# Reviewing a minibinder against a histidinol-phosphatase

This site on a histidinol-phosphatase from Neisseriaceae poses a mixed chemical problem. Methionines and small residues on a helix lie beside a tyrosine-bearing strand and a loop with exposed backbone, with charged side chains around them. A binder has to cover the nonpolar surface without leaving polar groups cut off from water and unpaired.

Target sequence: MKNLAIFDLDNTLINTDSDHAWPQYLIKKGLVDAAETEAQNEKFYRDYQNGCLDIDAFLKFHLAPLARYSKEELAEFHREFMAEYIIPHISPMQRMLVQSHQMAGDETLVISSTNEFIITPVCHLFGITNIIGTQLETGSDGRYTGNYIGTPSLKEGKITRLNQWLAERGETLQSYGKTYFYSDSKNDLPLLRLVSEPVAVNPDAELEKEAKEKGWPVLNFK

Starting binder, 63 residues: MRRLTREERRERAREELARRFIERSLKLAREKKRKGSGVVSHDEIMEVMARALRQVAEELARE

Folding the sequences together gives this model.
């Protein structure tokens, strides 16, 4: 029976946050207005702290720059972004972990709250082609529209999106012998508690506490 | 009963090594957390994975 290895991306397979790093890249390259972008990010952070973040408004603002360029231009920007903001934050042990699952014949999957434009080339560095991220609308002209589609893959939405991905394959989690999930965040505790082989990676304090209590392995790549 | 080719035997051996390596690495990481300071550093994880590889390679060589 085949195994399934599920990975969060940010602070798990890479030692940085790609969703945070991408706007920083855009600001540094002058592709967005720095003052407006910083002001909006501060507003969204305050709304988050106050428990009133409008996720739709956040995603529309965060995704809007993608509509300003062709996918070919965006791919060129992303290559530079990878070299400067992503690749320096990958440990050889993270590459070895993923490669070991692939050599064992396991199905590999990334599930991330970050949008699929940002994360897809990062996943491809690891040879992972099953990718669940926040999905992006493509217009009839072949460009991104700046809108997301479907259920964002965050918190409870990760389980929804995972179950949809499995159902499209005629599967459930019980279709696999072992199900691994690697994550850094307490926000992923519902999925960590659901799989047969939960693993804490670079964990926050709450996840580390539960991992210790439950006897879950802990890996630190930072 | 069909015998496996040399290449099929090599592929199965690589798969088994990788499977055991994952399981041993996680087992050793779990044991280190329980017995140590509660923090497993980057250097400690590299040591755990290197140890796992040696143990699994030795086991498979005896089989």
């Amino acid at each position: 029976m085949k195994n399934l290895a599920i990975f969060d991306l940010d602070n798990t397979l890479i030692n940085t946050d790609s969703d945070h790093a991408w706007p920083q890249y855009l600001i540094k390259k002058g592709l967005v207005d720095a003052a407006e972008t910083e002001a909006q990010n501060e507003k969204f952070y305050r709304d988050y702290q106050n428990g009133c973040l409008d996720i739709d408004a956040f995603l529309k603002f965060h995704l809007a720059p993608l509509a300003r360029y062709s996918k070919e231009e965006l791919a060129e920007f992303h290559r530079e972004f990878m070299a400067e903001y992503i690749i320096p934050h990958i440990s050889p042990m993270q590459r070895m972990l993923v490669q070991s699952h692939q050599m064992a014949g396991d199905e590999t999957l990334v599930i991330s709250s970050t949008n699929e434009f940002i994360i897809t080339p990062v996943c491809h560095l690891f040879g992972i082609t099953n990718i669940i991220g926040t999905q992006l609308e493509t217009g009839s002209d072949g460009r991104y529209t700046g809108n997301y589609i479907g259920t964002p893959s965050l918190k409870e939405g990760k389980i929804t999106r995972l179950n949809q991905w499995l159902a499209e394959r005629g599967e459930t989690l019980q279709s696999y012998g072992k199900t691994y999930f690697y994550s850094d965040s307490k926000n992923d505790l519902p999925l960590l508690r659901l799989v047969s082989e939960p693993v804490a990676v670079n964990p926050d304090a709450e996840l580390e506490k539960e991992a210790k209590e439950k006897g879950w392995p802990v890996l630190n790549f930072k | 009963m069909r015998r496996l080719t040399r290449e099929e035997r090599r592929e199965r051996a690589r798969e088994e090594l990788a499977r055991r390596f994952i399981e041993r690495s996680l087992k050793l990481a779990r044991e280190k957390k329980r017995k140590g300071s509660g923090v497993v550093s980057h250097d400690e994880i590299m040591e755990v994975m290197a140890r796992a590889l040696r143990q699994v390679a030795e086991e498979l060589a005896r089989e």

All structures here are computed, and each statement about binding is a prediction from a modeled interface, not a measurement. The binder meets the target with two helices joined by a loop. Each variant makes one substitution in the best design so far and is compared with it.

## E15R

Binder E15, on helix 1, only grazes target M103 and A104. E15R is predicted to be favorable for binding and is carried forward. The arginine rests against target A104, and binder I45 gains contact with target N220. The benefit may come from closer packing or from removing a negative charge near the end of the target helix.

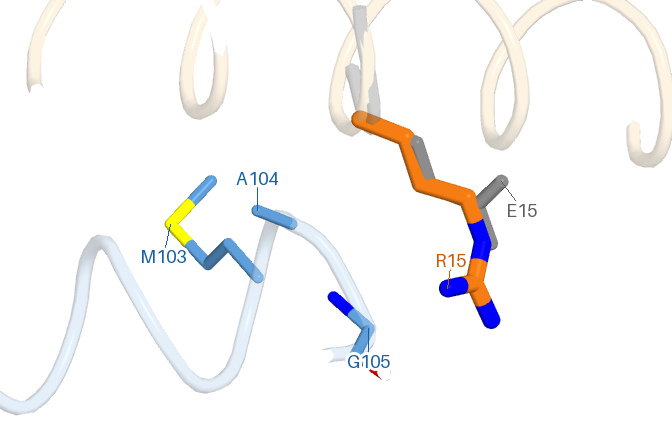
E15R beside target M103, A104 and G105, with the old side chain gray, the new one orange and target residues blue. Throughout, dashed lines are the polar contacts of just the one model drawn; the discussion ignores those that don't recur across predictions.

## M49F

Binder M49, on helix 2, lies against target M93 in the best design so far. With M49F, the target is expected to find the binder a tighter partner, and the substitution is kept. The phenylalanine reaches target M93, M96 and F221, while binder I45 gains target M93 and binder L26 loses target L219. A broad, rigid ring probably fills this methionine-rich patch better than a flexible chain.

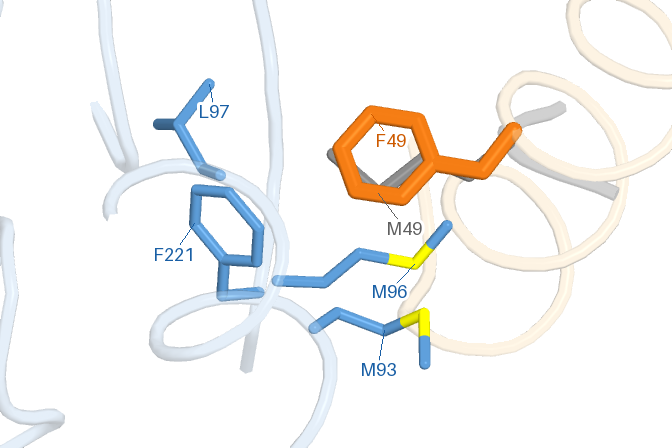
M49F with target M93, M96, L97 and F221.

## K33Q

Binder K33, on helix 1, pairs with target E208 in the starting model but has no steady partner in the best design so far. Predicted binding increases with K33Q, which joins E15R and M49F.

The glutamine hydrogen-bonds to the backbone of target W216 and V218 and lies against P217 and V218. The binder's loop also engages: the S37 backbone bonds to target K212, and V39 meets target E208 and V218. An amide can both donate and accept hydrogen bonds, which likely suits exposed backbone better than lysine does.

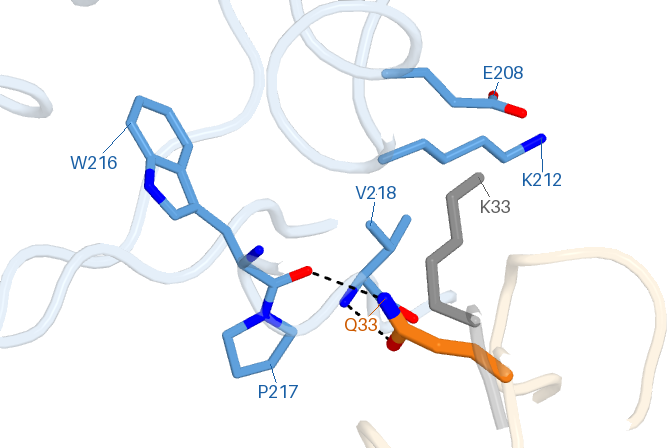
K33Q with target E208, K212, W216, P217 and V218.

## L26I

Binder L26, on helix 1, sits against target Y180, V199 and P217. L26I leaves modeled binding about unchanged, so leucine stays. Isoleucine retains only target Y180, while binder R30 gains a hydrogen bond to the backbone of target G215. The position seems to tolerate a different hydrophobic shape.

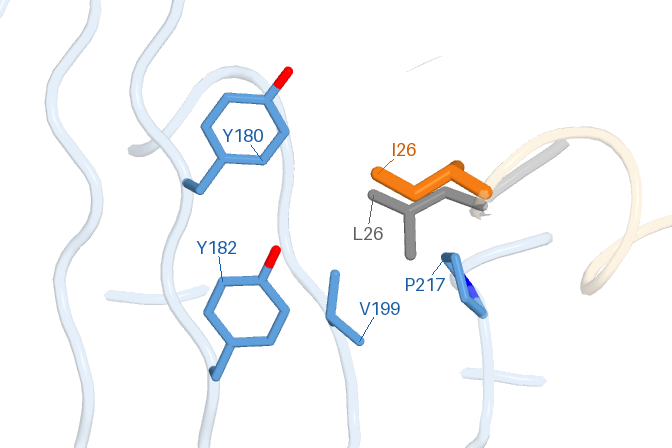
L26I with target Y180, Y182, V199 and P217.

## S37Q

Binder S37, in the loop, hydrogen-bonds through its backbone to target K212. S37Q is predicted to be neutral for binding and is not adopted. The glutamine finds no lasting partner, and binder Q33 loses its bonds to the target backbone. New contacts elsewhere, including a salt bridge from binder R30 to target E197, may compensate.

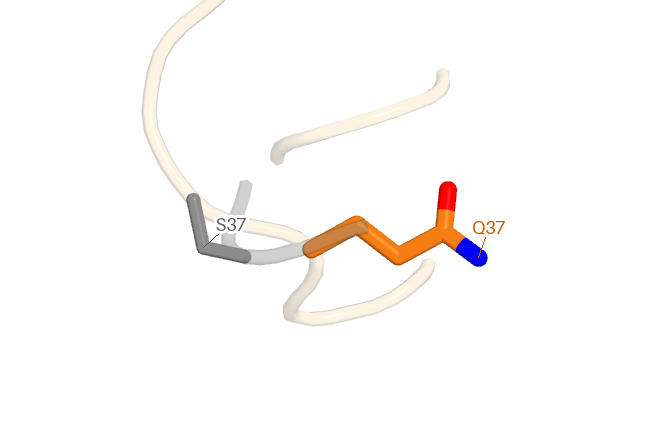
S37Q with the old binder laid onto the new pose and no target residue close enough to draw.

## M46V

Binder M46, on helix 2, touches target M93. With M46V, the target is expected to find an essentially unchanged partner, and methionine is retained. Valine touches the same residue, suggesting that this contact does not need a long side chain.

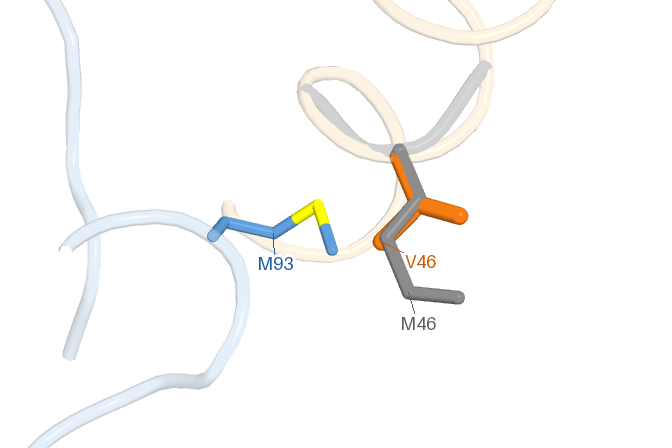
M46V beside target M93.

## L26K

L26K puts lysine in place of the binder leucine that covers target Y180, V199 and P217. Predicted binding falls sharply, and leucine stays. The variant cannot be placed reliably on the target, so there are no new contacts to interpret. Since isoleucine is tolerated, the likely cost is burying a charge against a largely nonpolar patch.

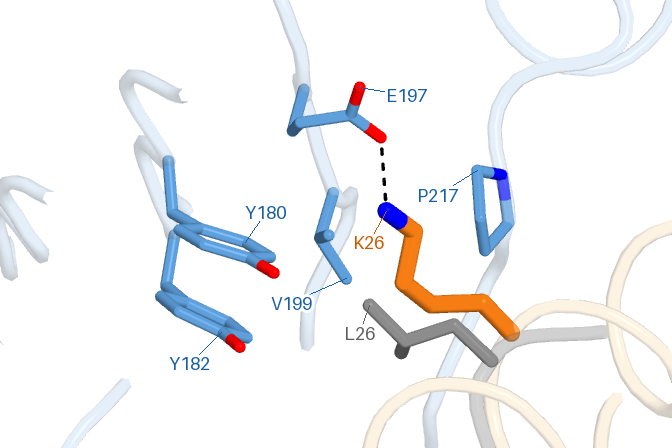
L26K with target Y180, Y182, E197, V199 and P217.

## R30F

Binder R30, on helix 1, leans on target P217. R30F leaves computed binding much as it is and is set aside. The ring lies against target G215 and W216 instead, and the bond from binder S37 to target K212 disappears. This looks like an exchange of contacts of similar value.

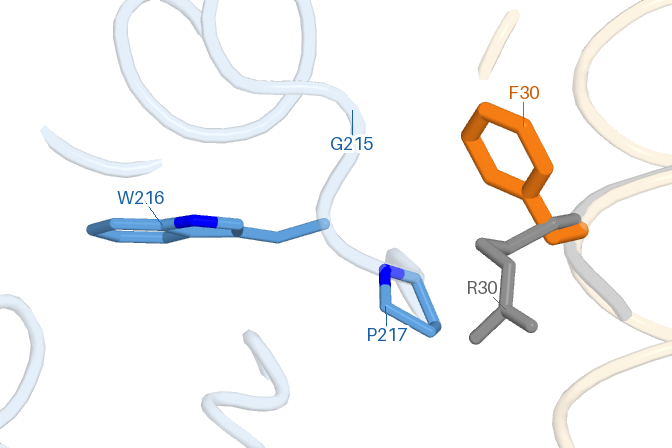
R30F with target G215, W216 and P217.

## R19K

Binder R19, on helix 1, makes glancing contact with target A104. R19K is predicted to be neutral, so arginine remains. Lysine keeps both the charge and the marginal contact, as might be expected at the rim of an interface.

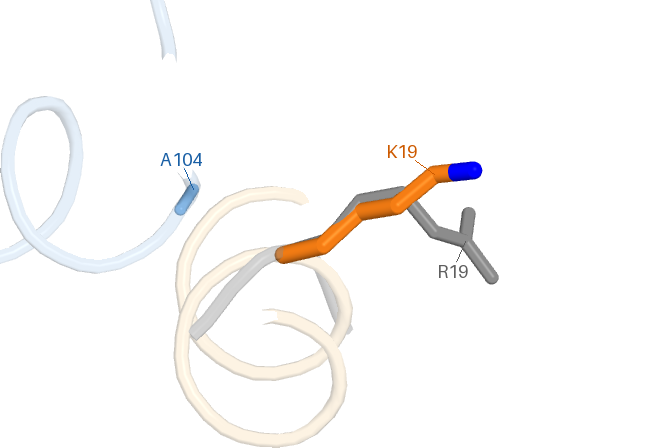
R19K beside target A104.

## I22S

Binder I22, on helix 1, fits against target S100, H101 and Y180. With I22S, the target is expected to find a far looser partner, and isoleucine stays. Serine hydrogen-bonds to target S100 but gives up the packing, and binder S37 loses its bond to target K212. The new hydrogen bond apparently cannot replace nonpolar bulk between the target's helix and strand.

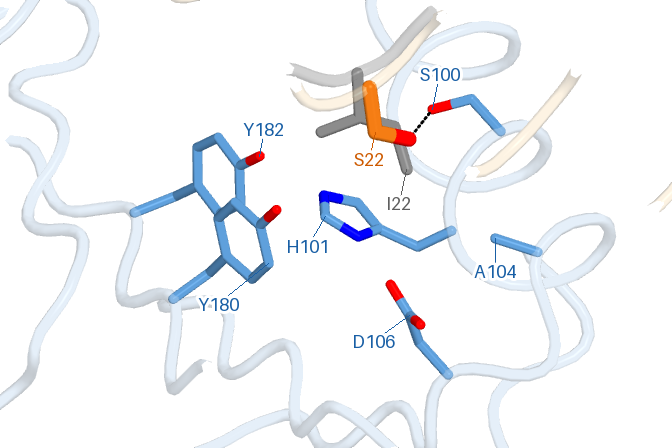
I22S with target S100, H101, A104, D106, Y180 and Y182.

## S37E

S37E places an acid at the binder loop position whose backbone bonds to target K212. Predicted binding shows no real change, and serine is retained. Glutamate makes no steady contact, and binder Q33 loses its bonds to the target backbone, as it does with S37Q. Added packing from binder R14, A18 and A29, on target M103, S100 and P217 respectively, may offset the loss.

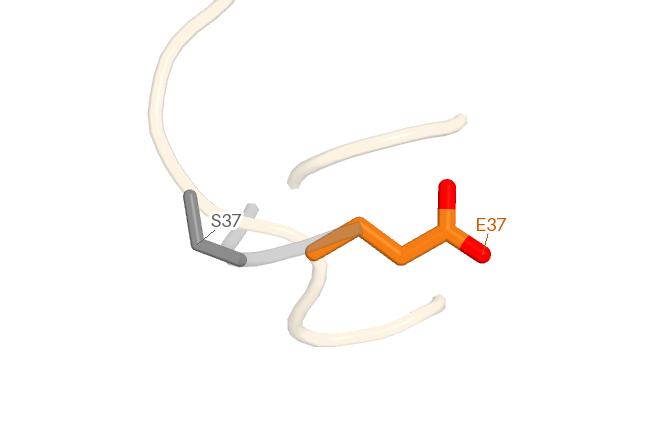
S37E with the old binder laid onto the new pose and no target residue near enough to show.

## F49W

Binder F49 rests on target M93 and M96 in the best design so far. F49W leaves modeled binding about the same, so phenylalanine stays. Tryptophan also reaches target L97 and F221, but binder F21 loses target M96 and binder H42 loses its hydrogen bond to target S91. The larger ring may gain surface at its neighbors' expense.

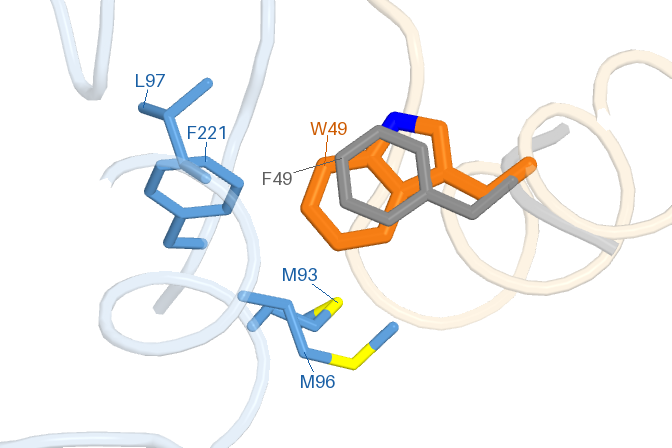
F49W with target M93, M96, L97 and F221.

## I22V

I22V shortens the binder side chain that meets target S100, H101 and Y180. It is predicted to be neutral for binding and is not carried forward. Valine preserves these contacts. Set beside I22S, this suggests that a branched nonpolar side chain matters more than its exact length.

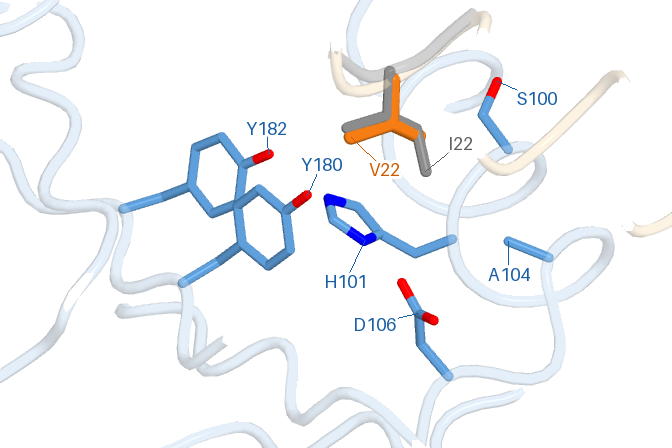
I22V with target S100, H101, A104, D106, Y180 and Y182.

## R15N

Binder R15 lies against target A104. With R15N, the target is expected to find a comparable partner, and arginine stays. Asparagine holds the same contact, so a positive charge appears unnecessary here.

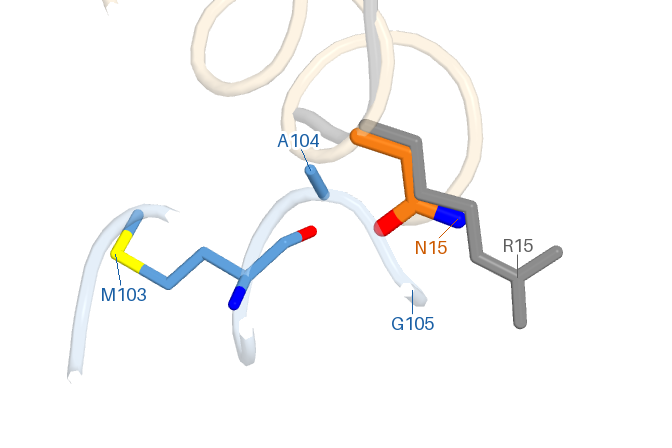
R15N with target M103, A104 and G105.

## R15V

R15V puts a small hydrophobic residue where the binder's arginine meets target A104. Computed binding registers no clear change, and arginine again remains. Valine also rests on A104. Because arginine, asparagine and valine fare alike, the gain from E15R probably comes from removing glutamate.

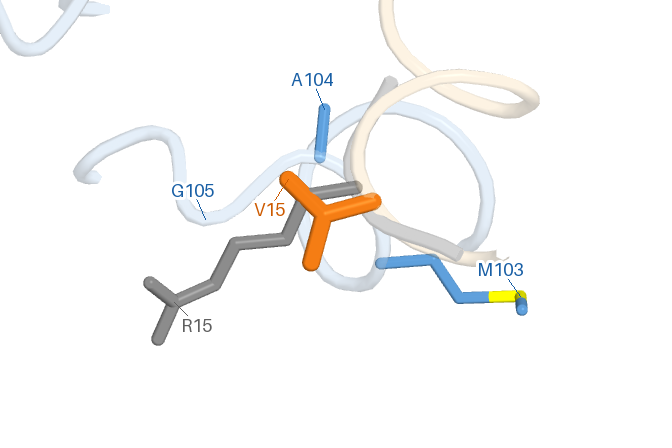
R15V with target M103, A104 and G105.

## F21S

Binder F21, on helix 1, covers target M96 and S100. F21S greatly weakens predicted binding and is rejected. Serine makes no stable contact, and binder Q33, farther along the helix, loses its bonds to the backbone of target W216 and V218. The S37 variants tolerate losing those bonds, so the missing ring is the likelier cause.

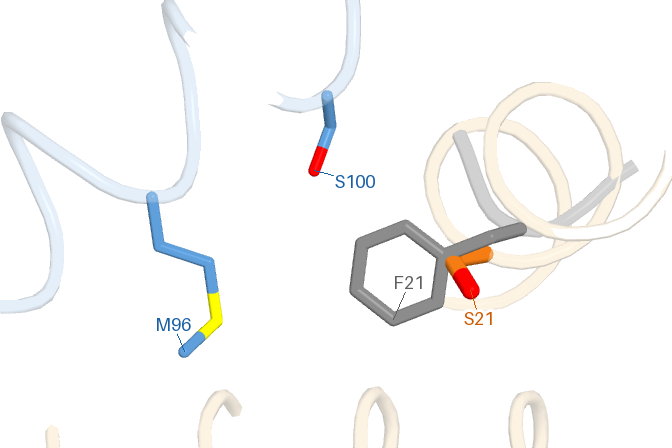
F21S with target M96 and S100.

## E23R

Binder E23, on helix 1, forms a salt bridge with target K178. E23R is predicted to be neutral for binding, and glutamate stays. Arginine loses the bridge and only brushes target K178 and Y180. The pair probably contributes little, perhaps because it is exposed to water.

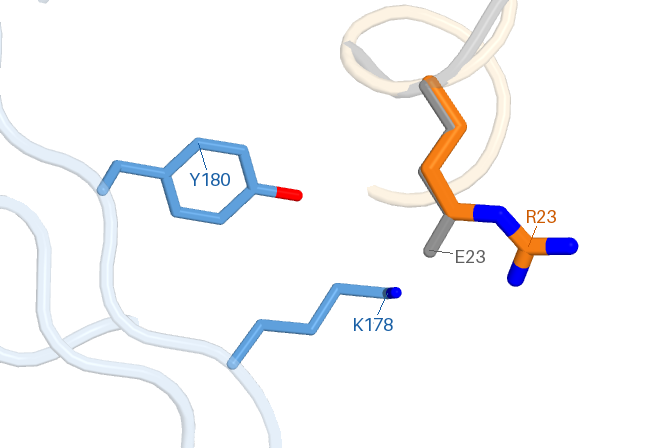
E23R with target K178 and Y180.

## What this target wants from a binder

The best design overall carries E15R, M49F and K33Q. Its modeled interface is confident, and it is predicted to bind far better than the starting design.

Final sequence: MRRLTREERRERARRELARRFIERSLKLAREKQRKGSGVVSHDEIMEVFARALRQVAEELARE

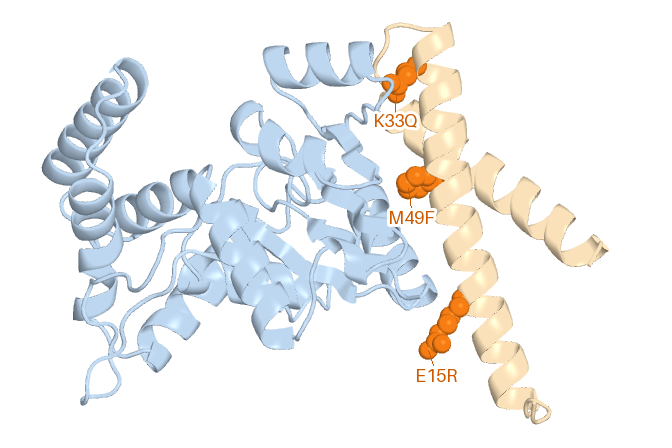
The final complex, with the target pale blue, the binder pale orange and the side chains that differ from the start shown as orange spheres.

The predictions favor a nonpolar face on binder helix 1: phenylalanine at 21 over target M96 and S100, isoleucine or valine at 22 against target S100, H101 and Y180, and leucine or isoleucine at 26 by target Y180. On helix 2, they favor an aromatic ring at 49 over target M93 and M96, with tryptophan offering no advantage over phenylalanine.

Along the target's loop, they favor glutamine over lysine at binder position 33, where it can pair with the backbone of target W216 and V218. The final model also has backbone hydrogen bonds from binder V40 to target V218 and N220, and from binder H42 to target N220, though no variant tests those positions.

Binder positions 19, 23, 30, 37 and 46 accept the substitutions tried without predicted gain, and position 15 does about equally well with arginine, asparagine or valine. The predictions argue against glutamate at 15 and, most strongly, against serine at 21 or 22 and lysine at 26.